User: The target is bacterial hemoglobin from Rhodobacterales.

Target sequence: MDSSDIALVQASFARIFARKAELTDHFYKHLFARIPEVESLFQGDFIKQKEMFTTMLASTVRSLSNYESFEQLAKILASNHARFHLSEAHMQNAAQSLVAALHEVMEGKLTPEEEAAWTRAIIKLTSMMVTRPAKNAD

Starting minibinder: NEEEEQDKKVIDLFEYQIKILKKVKKKGMSKKAVAIVIFLFAYQSAVFLSPAKGKISKEAKKLKKEVDDLIKELQ

Structure prediction before any mutation:
Amino acid sequence: MDSSDIALVQASFARIFARKAELTDHFYKHLFARIPEVESLFQGDFIKQKEMFTTMLASTVRSLSNYESFEQLAKILASNHARFHLSEAHMQNAAQSLVAALHEVMEGKLTPEEEAAWTRAIIKLTSMMVTRPAKNAD
Amino acid sequence: NEEEEQDKKVIDLFEYQIKILKKVKKKGMSKKAVAIVIFLFAYQSAVFLSPAKGKISKEAKKLKKEVDDLIKELQ
């Protein structure tokens, strides 16, 4: 991910995060529309759910400002949960569902260049976090 | 202080995740739904643990192990 992508994500994030409560509500609404089965899991503590999401998003964007921090976050994630070997298809579907929900929440709030930068950043982060066999095996 | 506040956030995170993971186990959800929950929770864990650099309380470590064990059971 190049430096222009990082700058676009950071600038747009500052603009979007001013409305973090709205962002969180929209994200979960889109996620539940895509995978209704999980909605019942998150009943009962929407405040904590919102806090977890906003912390996660802000920390991700902060890590993008330093390429080494970004890679280190991905390595920590892989190390902490690498042994969770759901099927590769299910992991890819999970990542795509989360990316789509995030994109829909940002629809109309980003320029085309900003949208492309967010998409590349999320895809790269997701690919680094997904526990897949090396390129030779699965 | 900051270390105590971060540790409290980590404990709150793991308690929240345990509650949700137990619901997943009890309901017997599809592999698609399990994958989404595990992916989200793995990412949240890394985000919350990163500031502490692994220096979390004994209580937080116990809860982290319980989260990891529950996730392993769902695979």

Expert: All structures and outcomes here come from computed predictions of the interface, not from measurements of binding.

User: The first trial gives the binder alanine in place of Asp12 and proline in place of Ile20. How does it fare?

Expert: It scores far below the starting design. Both positions lie in the first helix, where Asp12 grazes target Lys48 and Met52, and Ile20 rests against target Leu41 and Phe42. After the swaps, the binder cannot be placed reliably. Proline lacks the backbone NH that a helix needs, making it the likelier cause, though the swaps are not tested separately.

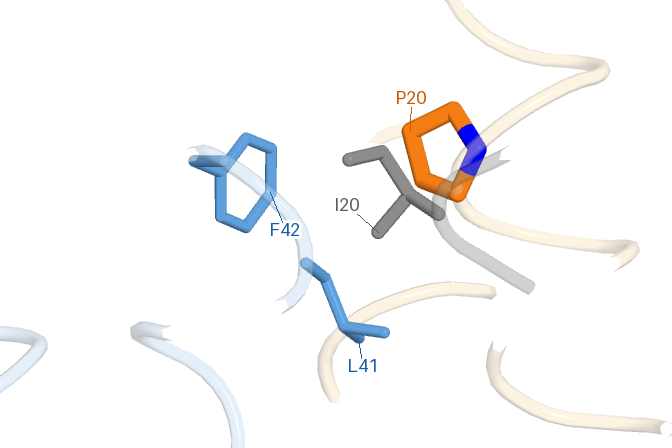
Proline (orange) in place of binder Ile20 (gray), with target Leu41 and Phe42 (blue). In every panel, a dashed line is a polar contact in that particular model; only those that persist from model to model count as bonds in the text.

User: What about arginine in place of Val37?

Expert: That scores below the start. Val37, in the binder's second helix, only brushes target Val38 and Leu41. Arginine reaches target Phe42, but binder Ile20 leaves target Leu41, and binder Ser30 loses its backbone hydrogen bond to target Glu37. A long, charged side chain probably suits this greasy patch poorly.

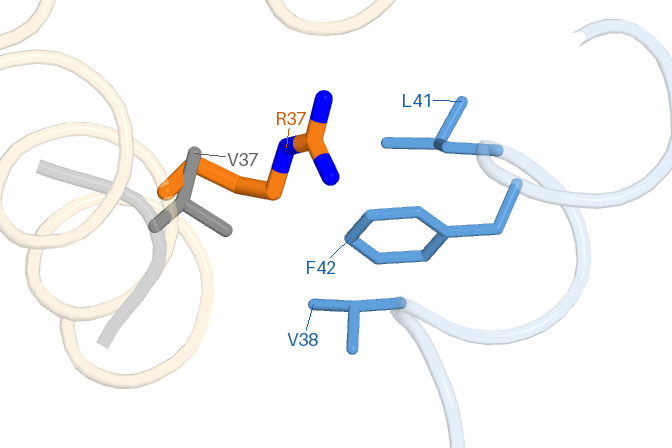
Arginine in place of binder Val37, with target Val38, Leu41 and Phe42.

User: And histidine in place of Tyr16, together with isoleucine in place of Leu40?

Expert: The pair scores above the start and becomes the best design so far. In the first helix, histidine keeps tyrosine's contacts with target Lys48, Gln49 and Met52, and adds a hydrogen bond to that glutamine. In the second, position 40 shifts from target Met56 to Phe27. Binder Asp12, Ile20 and Gln44 also pick up target Met52, Asp45 and Met56, respectively. Either swap could be responsible.

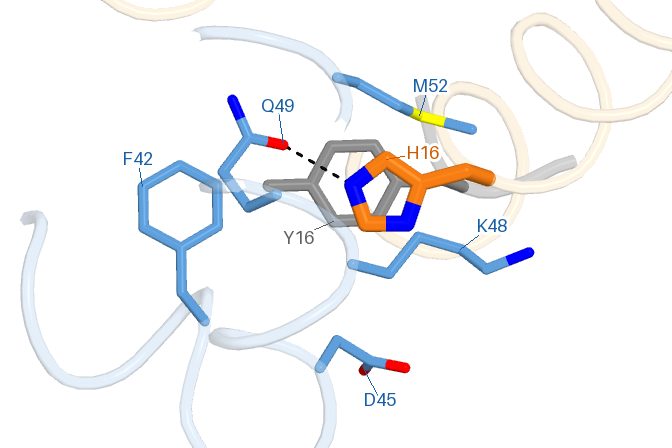
Histidine in place of binder Tyr16, with target Phe42, Asp45, Lys48, Gln49 and Met52.

User: What does methionine in place of Val24 do?

Expert: It scores below the best design so far. Either side chain at this first-helix position lies against target Leu41, so the contacts do not explain the drop.

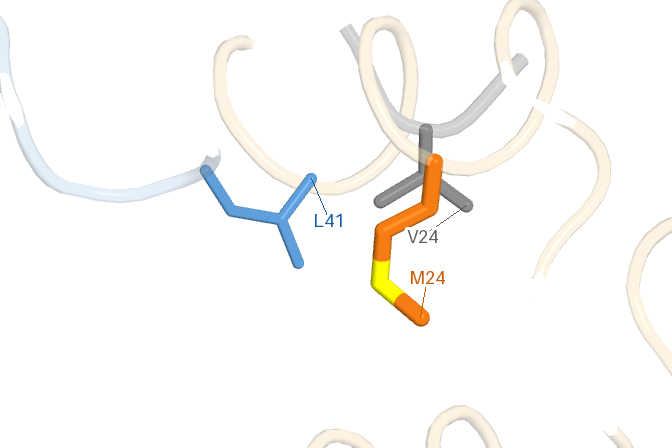
Methionine in place of binder Val24, with target Leu41.

User: How about alanine in place of Met29?

Expert: This scores above the best design so far and is carried forward. In the loop between the binder's first two helices, methionine touches target Glu37 and Leu41, while alanine keeps only the leucine. Binder Ile36 gains target Val38, and binder Gln44 forms a hydrogen bond to target Gln49, although binder Ile20 loses target Leu41. A smaller loop residue may let the second helix settle more closely.

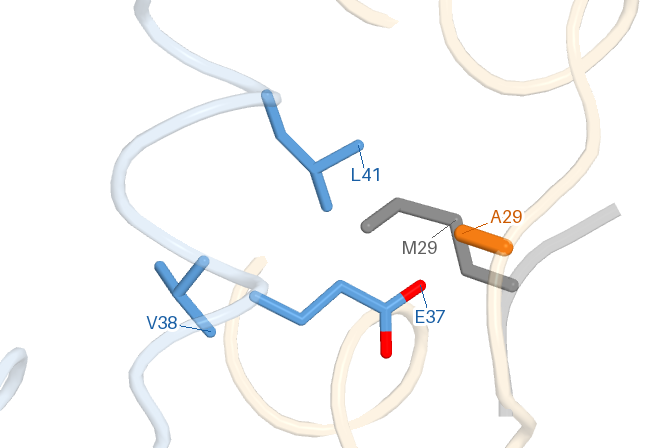
Alanine in place of binder Met29, with target Glu37, Val38 and Leu41.

User: What happens with glutamine in place of both Ala35 and Phe39?

Expert: The result falls far below the best design so far. Position 35 touches target His90 either way. Phe39, a turn along the second helix, nestles among target Leu86, His90, Met91, Ala94, Thr126 and Met129. Of these, glutamine keeps only His90 and Met91, hydrogen bonding to the latter's backbone. Losing the ring from a largely nonpolar pocket is the likely cost, though the trial does not isolate it.

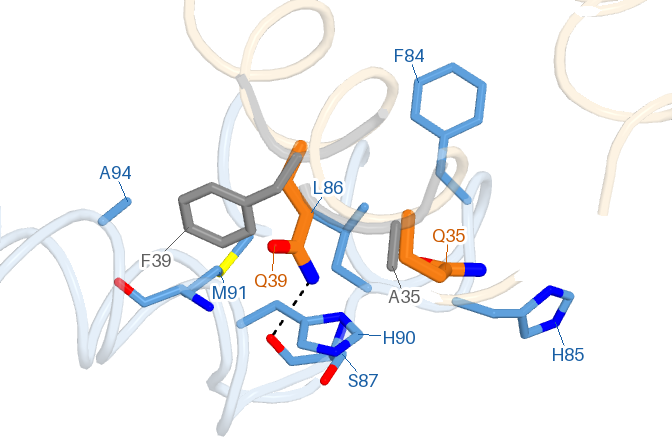
Glutamines in place of binder Ala35 and Phe39, with target Phe84, Leu86, His90, Met91 and Ala94.

User: And tyrosine in place of Phe48?

Expert: It scores far below the best design so far. Phe48, in the second helix, lies across target Met52, Thr55 and Met56, and tyrosine loses the last of these. Binder Asp12 and Ile40 also part from target Met52 and Phe27, and binder Gln44 loses its hydrogen bond to target Gln49. The added hydroxyl may be hard to accommodate, shifting the surrounding interface.

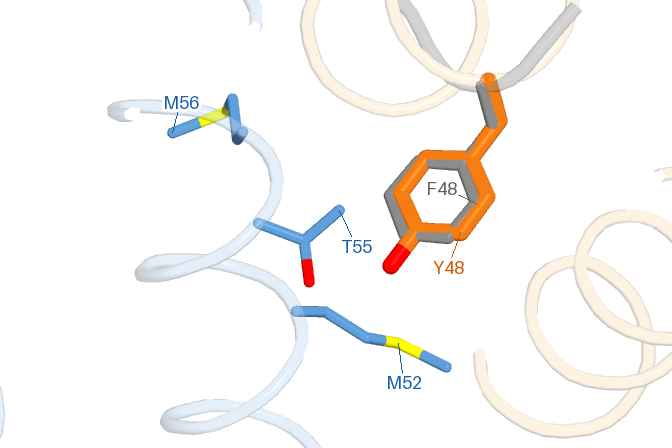
Tyrosine in place of binder Phe48, with target Met52, Thr55 and Met56.

User: What about leucine in place of Ile40, restoring the starting residue?

Expert: It scores about level with the best design so far, and isoleucine stays. Isoleucine touches target Phe27 and Phe53, whereas leucine touches target Phe27 and Phe42. Binder Ala42 loses a backbone hydrogen bond to target Asn80 at no clear cost. Either isomer seems to suit this aromatic patch, which suggests that histidine drives the earlier paired gain.

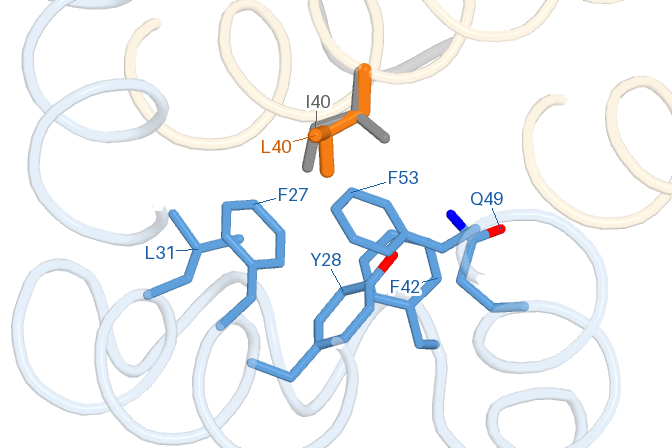
Leucine in place of binder Ile40, with target Phe27, Tyr28, Leu31, Phe42, Gln49 and Phe53.

User: How does valine in place of Phe48 fare?

Expert: It comes in below the best design so far. Valine just grazes target Met52 and gives up the ring's contacts with target Thr55 and Met56, probably because it is too short. The drop is smaller than with tyrosine, so underfilling this site may cost less than adding a polar tip.

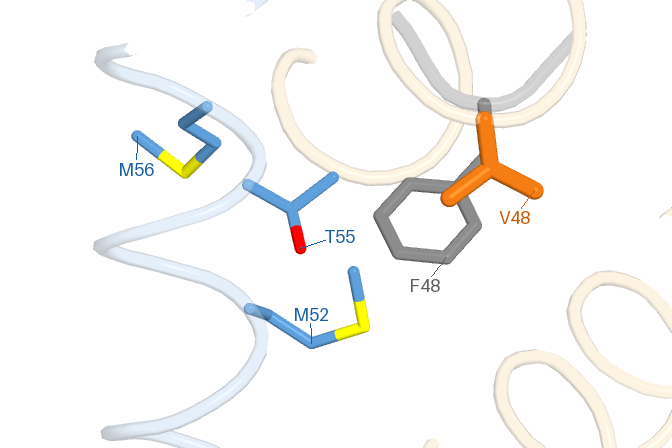
Valine in place of binder Phe48, with target Met52, Thr55 and Met56.

User: And leucine in place of Ala29?

Expert: That scores below the best design so far. The loop residue trades target Leu41 for Glu37. Binder Ile20 and Lys27 now meet target Leu41, but the contacts that arrive with alanine disappear: binder Ile36 with target Val38, and binder Gln44 with target Gln49. Since methionine also trails alanine, bulk here appears to hinder the second helix's fit.

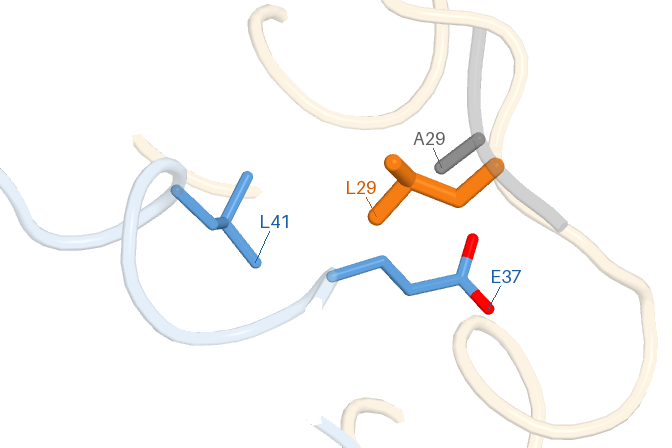
Leucine in place of binder Ala29, with target Glu37 and Leu41.

User: What does leucine in place of His16 do?

Expert: The design lands far below the best so far. Leucine still touches target Lys48, Gln49 and Met52, and adds target Asp45, but cannot make histidine's hydrogen bond to the glutamine. Binder Asp12 also loses its salt bridge to target Lys48. A purely nonpolar side chain seems a poor match for these mostly polar neighbors.

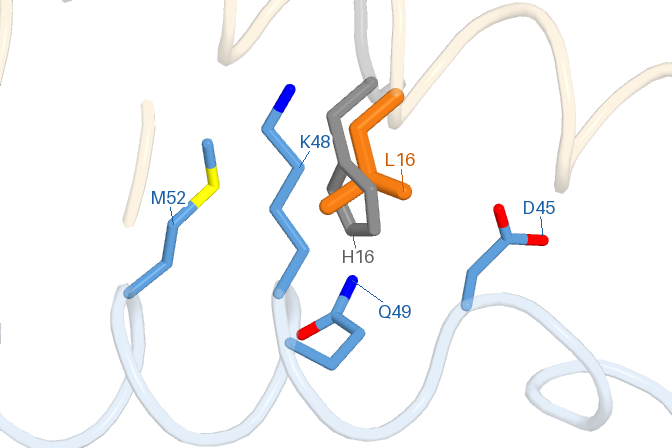
Leucine in place of binder His16, with target Asp45, Lys48, Gln49 and Met52.

User: How about asparagine in place of His16, with alanine in place of Val47?

Expert: Together they score below the best design so far. Asparagine keeps the hydrogen bond to target Gln49, but its packing shrinks to target Lys48 alone. In the second helix, alanine retains valine's contact with target Met56 and adds a backbone hydrogen bond to target Ser59. Losing histidine's ring may matter, but either swap could cause the drop.

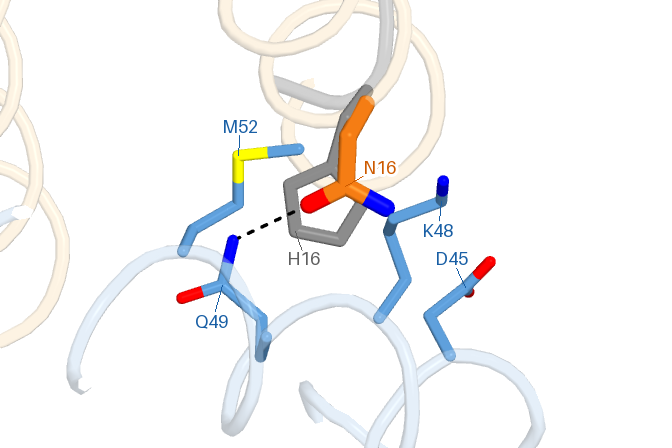
Asparagine in place of binder His16, with target Asp45, Lys48, Gln49 and Met52.

User: And tryptophan in place of Val47?

Expert: It scores far below the best design so far. Valine touches only target Met56, while tryptophan also reaches target Ser59, Thr60, Leu73 and Leu125. Meanwhile, binder Phe39 loses target His90, and binder Asp68 loses target Phe84. The large ring may wedge the binder out of position, so touching more of the target need not mean fitting it better.

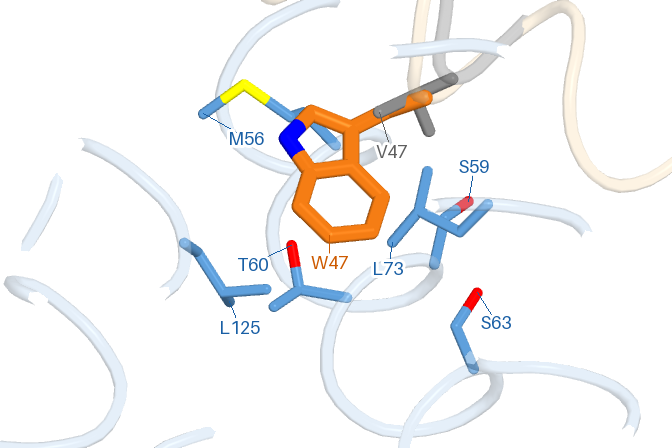
Tryptophan in place of binder Val47, with target Met56, Ser59, Thr60, Leu73 and Leu125.

User: What happens with lysine in place of Tyr43?

Expert: This falls far below the best design so far. From the second helix, tyrosine lies against target Met56, Leu77 and Met129 and hydrogen bonds to target Thr60. Lysine keeps only target Met129, and binder Ile36 and Ile40 lose target Leu31 and Phe27. The swap probably pays both for removing the ring and for placing a charge in nonpolar surroundings.

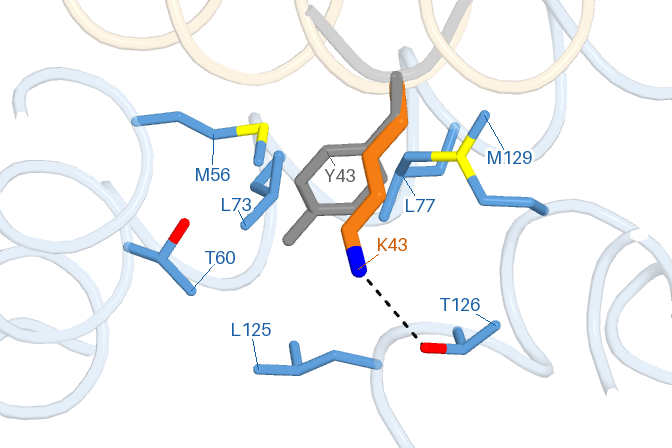
Lysine in place of binder Tyr43, with target Met56, Thr60, Leu77 and Met129.

User: And serine in place of Tyr43?

Expert: Serine scores below the best design so far. It only skims target Met56 and Leu77 and makes no hydrogen bond to target Thr60, while binder Phe39 loses target Thr126 and Met129. It likely leaves the pocket underfilled but buries no charge, which could explain why it costs less than lysine.

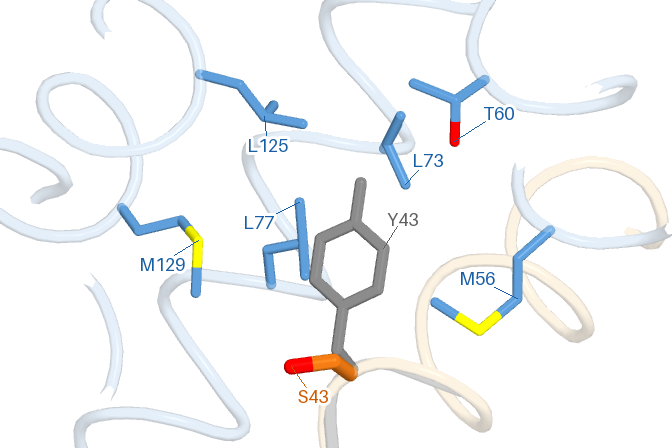
Serine in place of binder Tyr43, with target Met56, Thr60, Leu77 and Met129.

User: What about glutamate in place of Gln44?

Expert: It scores above the best design so far and is kept. At this second-helix position, both residues hydrogen bond to target Gln49 and rest against target Met56, so the contacts do not account for the gain. A carboxylate may accept that hydrogen bond more strongly, but this is only an inference.

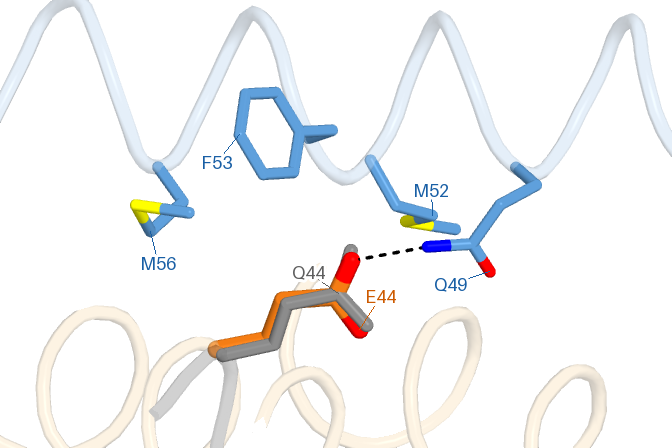
Glutamate in place of binder Gln44, with target Gln49, Met52, Phe53 and Met56.

User: How does tyrosine in place of His16 fare, restoring the starting residue?

Expert: It scores below the best design so far. Both rings touch target Lys48, Gln49 and Met52, and here tyrosine also hydrogen bonds to the glutamine. Binder Lys19 loses target Asp45, while binder Ser50 gains target Leu73. This lone swap supports histidine's role in the earlier gain, but the hydrogen bond alone cannot explain it. The smaller ring may simply fit better.

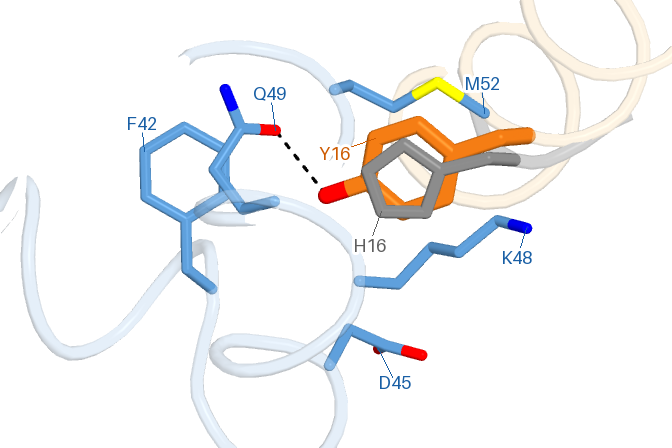
Tyrosine in place of binder His16, with target Phe42, Asp45, Lys48, Gln49 and Met52.

User: Which design is best overall?

Expert: The one with histidine in place of Tyr16, alanine in place of Met29, isoleucine in place of Leu40 and glutamate in place of Gln44. It scores far above the start, and its interface is predicted with confidence.

Final sequence: NEEEEQDKKVIDLFEHQIKILKKVKKKGASKKAVAIVIFIFAYESAVFLSPAKGKISKEAKKLKKEVDDLIKELQ

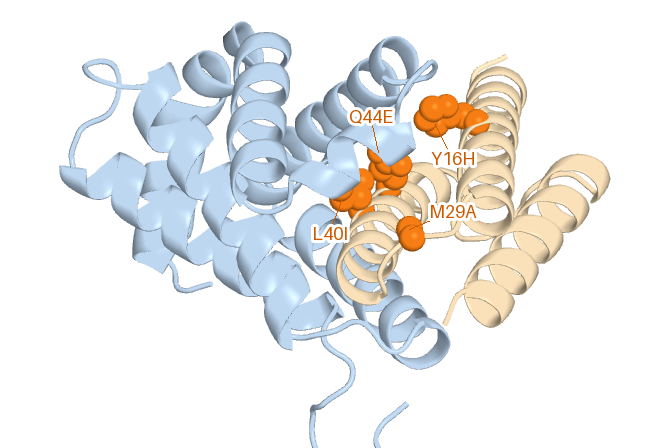
The final complex, with the target pale blue, the binder pale orange and the side chains that differ from the start as orange spheres.

User: What does this target want from a binder?

Expert: The predictions favor an interface built around the binder's second helix. Phe39 fills the pocket around target Met91 and Ala94, Tyr43 combines nonpolar packing with a hydrogen bond to target Thr60, and Phe48 covers target Met52 and Met56. Binder position 40 accepts isoleucine or leucine against target Phe27.

Around target Gln49, they favor polar partners: histidine's compact ring at binder position 16 and glutamate at 44. Elsewhere on the binder they prefer modest size, with alanine at 29 and valine at 24, 37 and 47.

They disfavor charge in nonpolar sites, such as arginine at binder position 37 or lysine at 43, and small replacements for the rings at 43 and 48. The largest single-swap penalties come from that lysine, leucine at 16, tryptophan at 47 and tyrosine at 48. Proline at 20 and glutamine at 39 also look worth avoiding, though each appears only alongside another swap.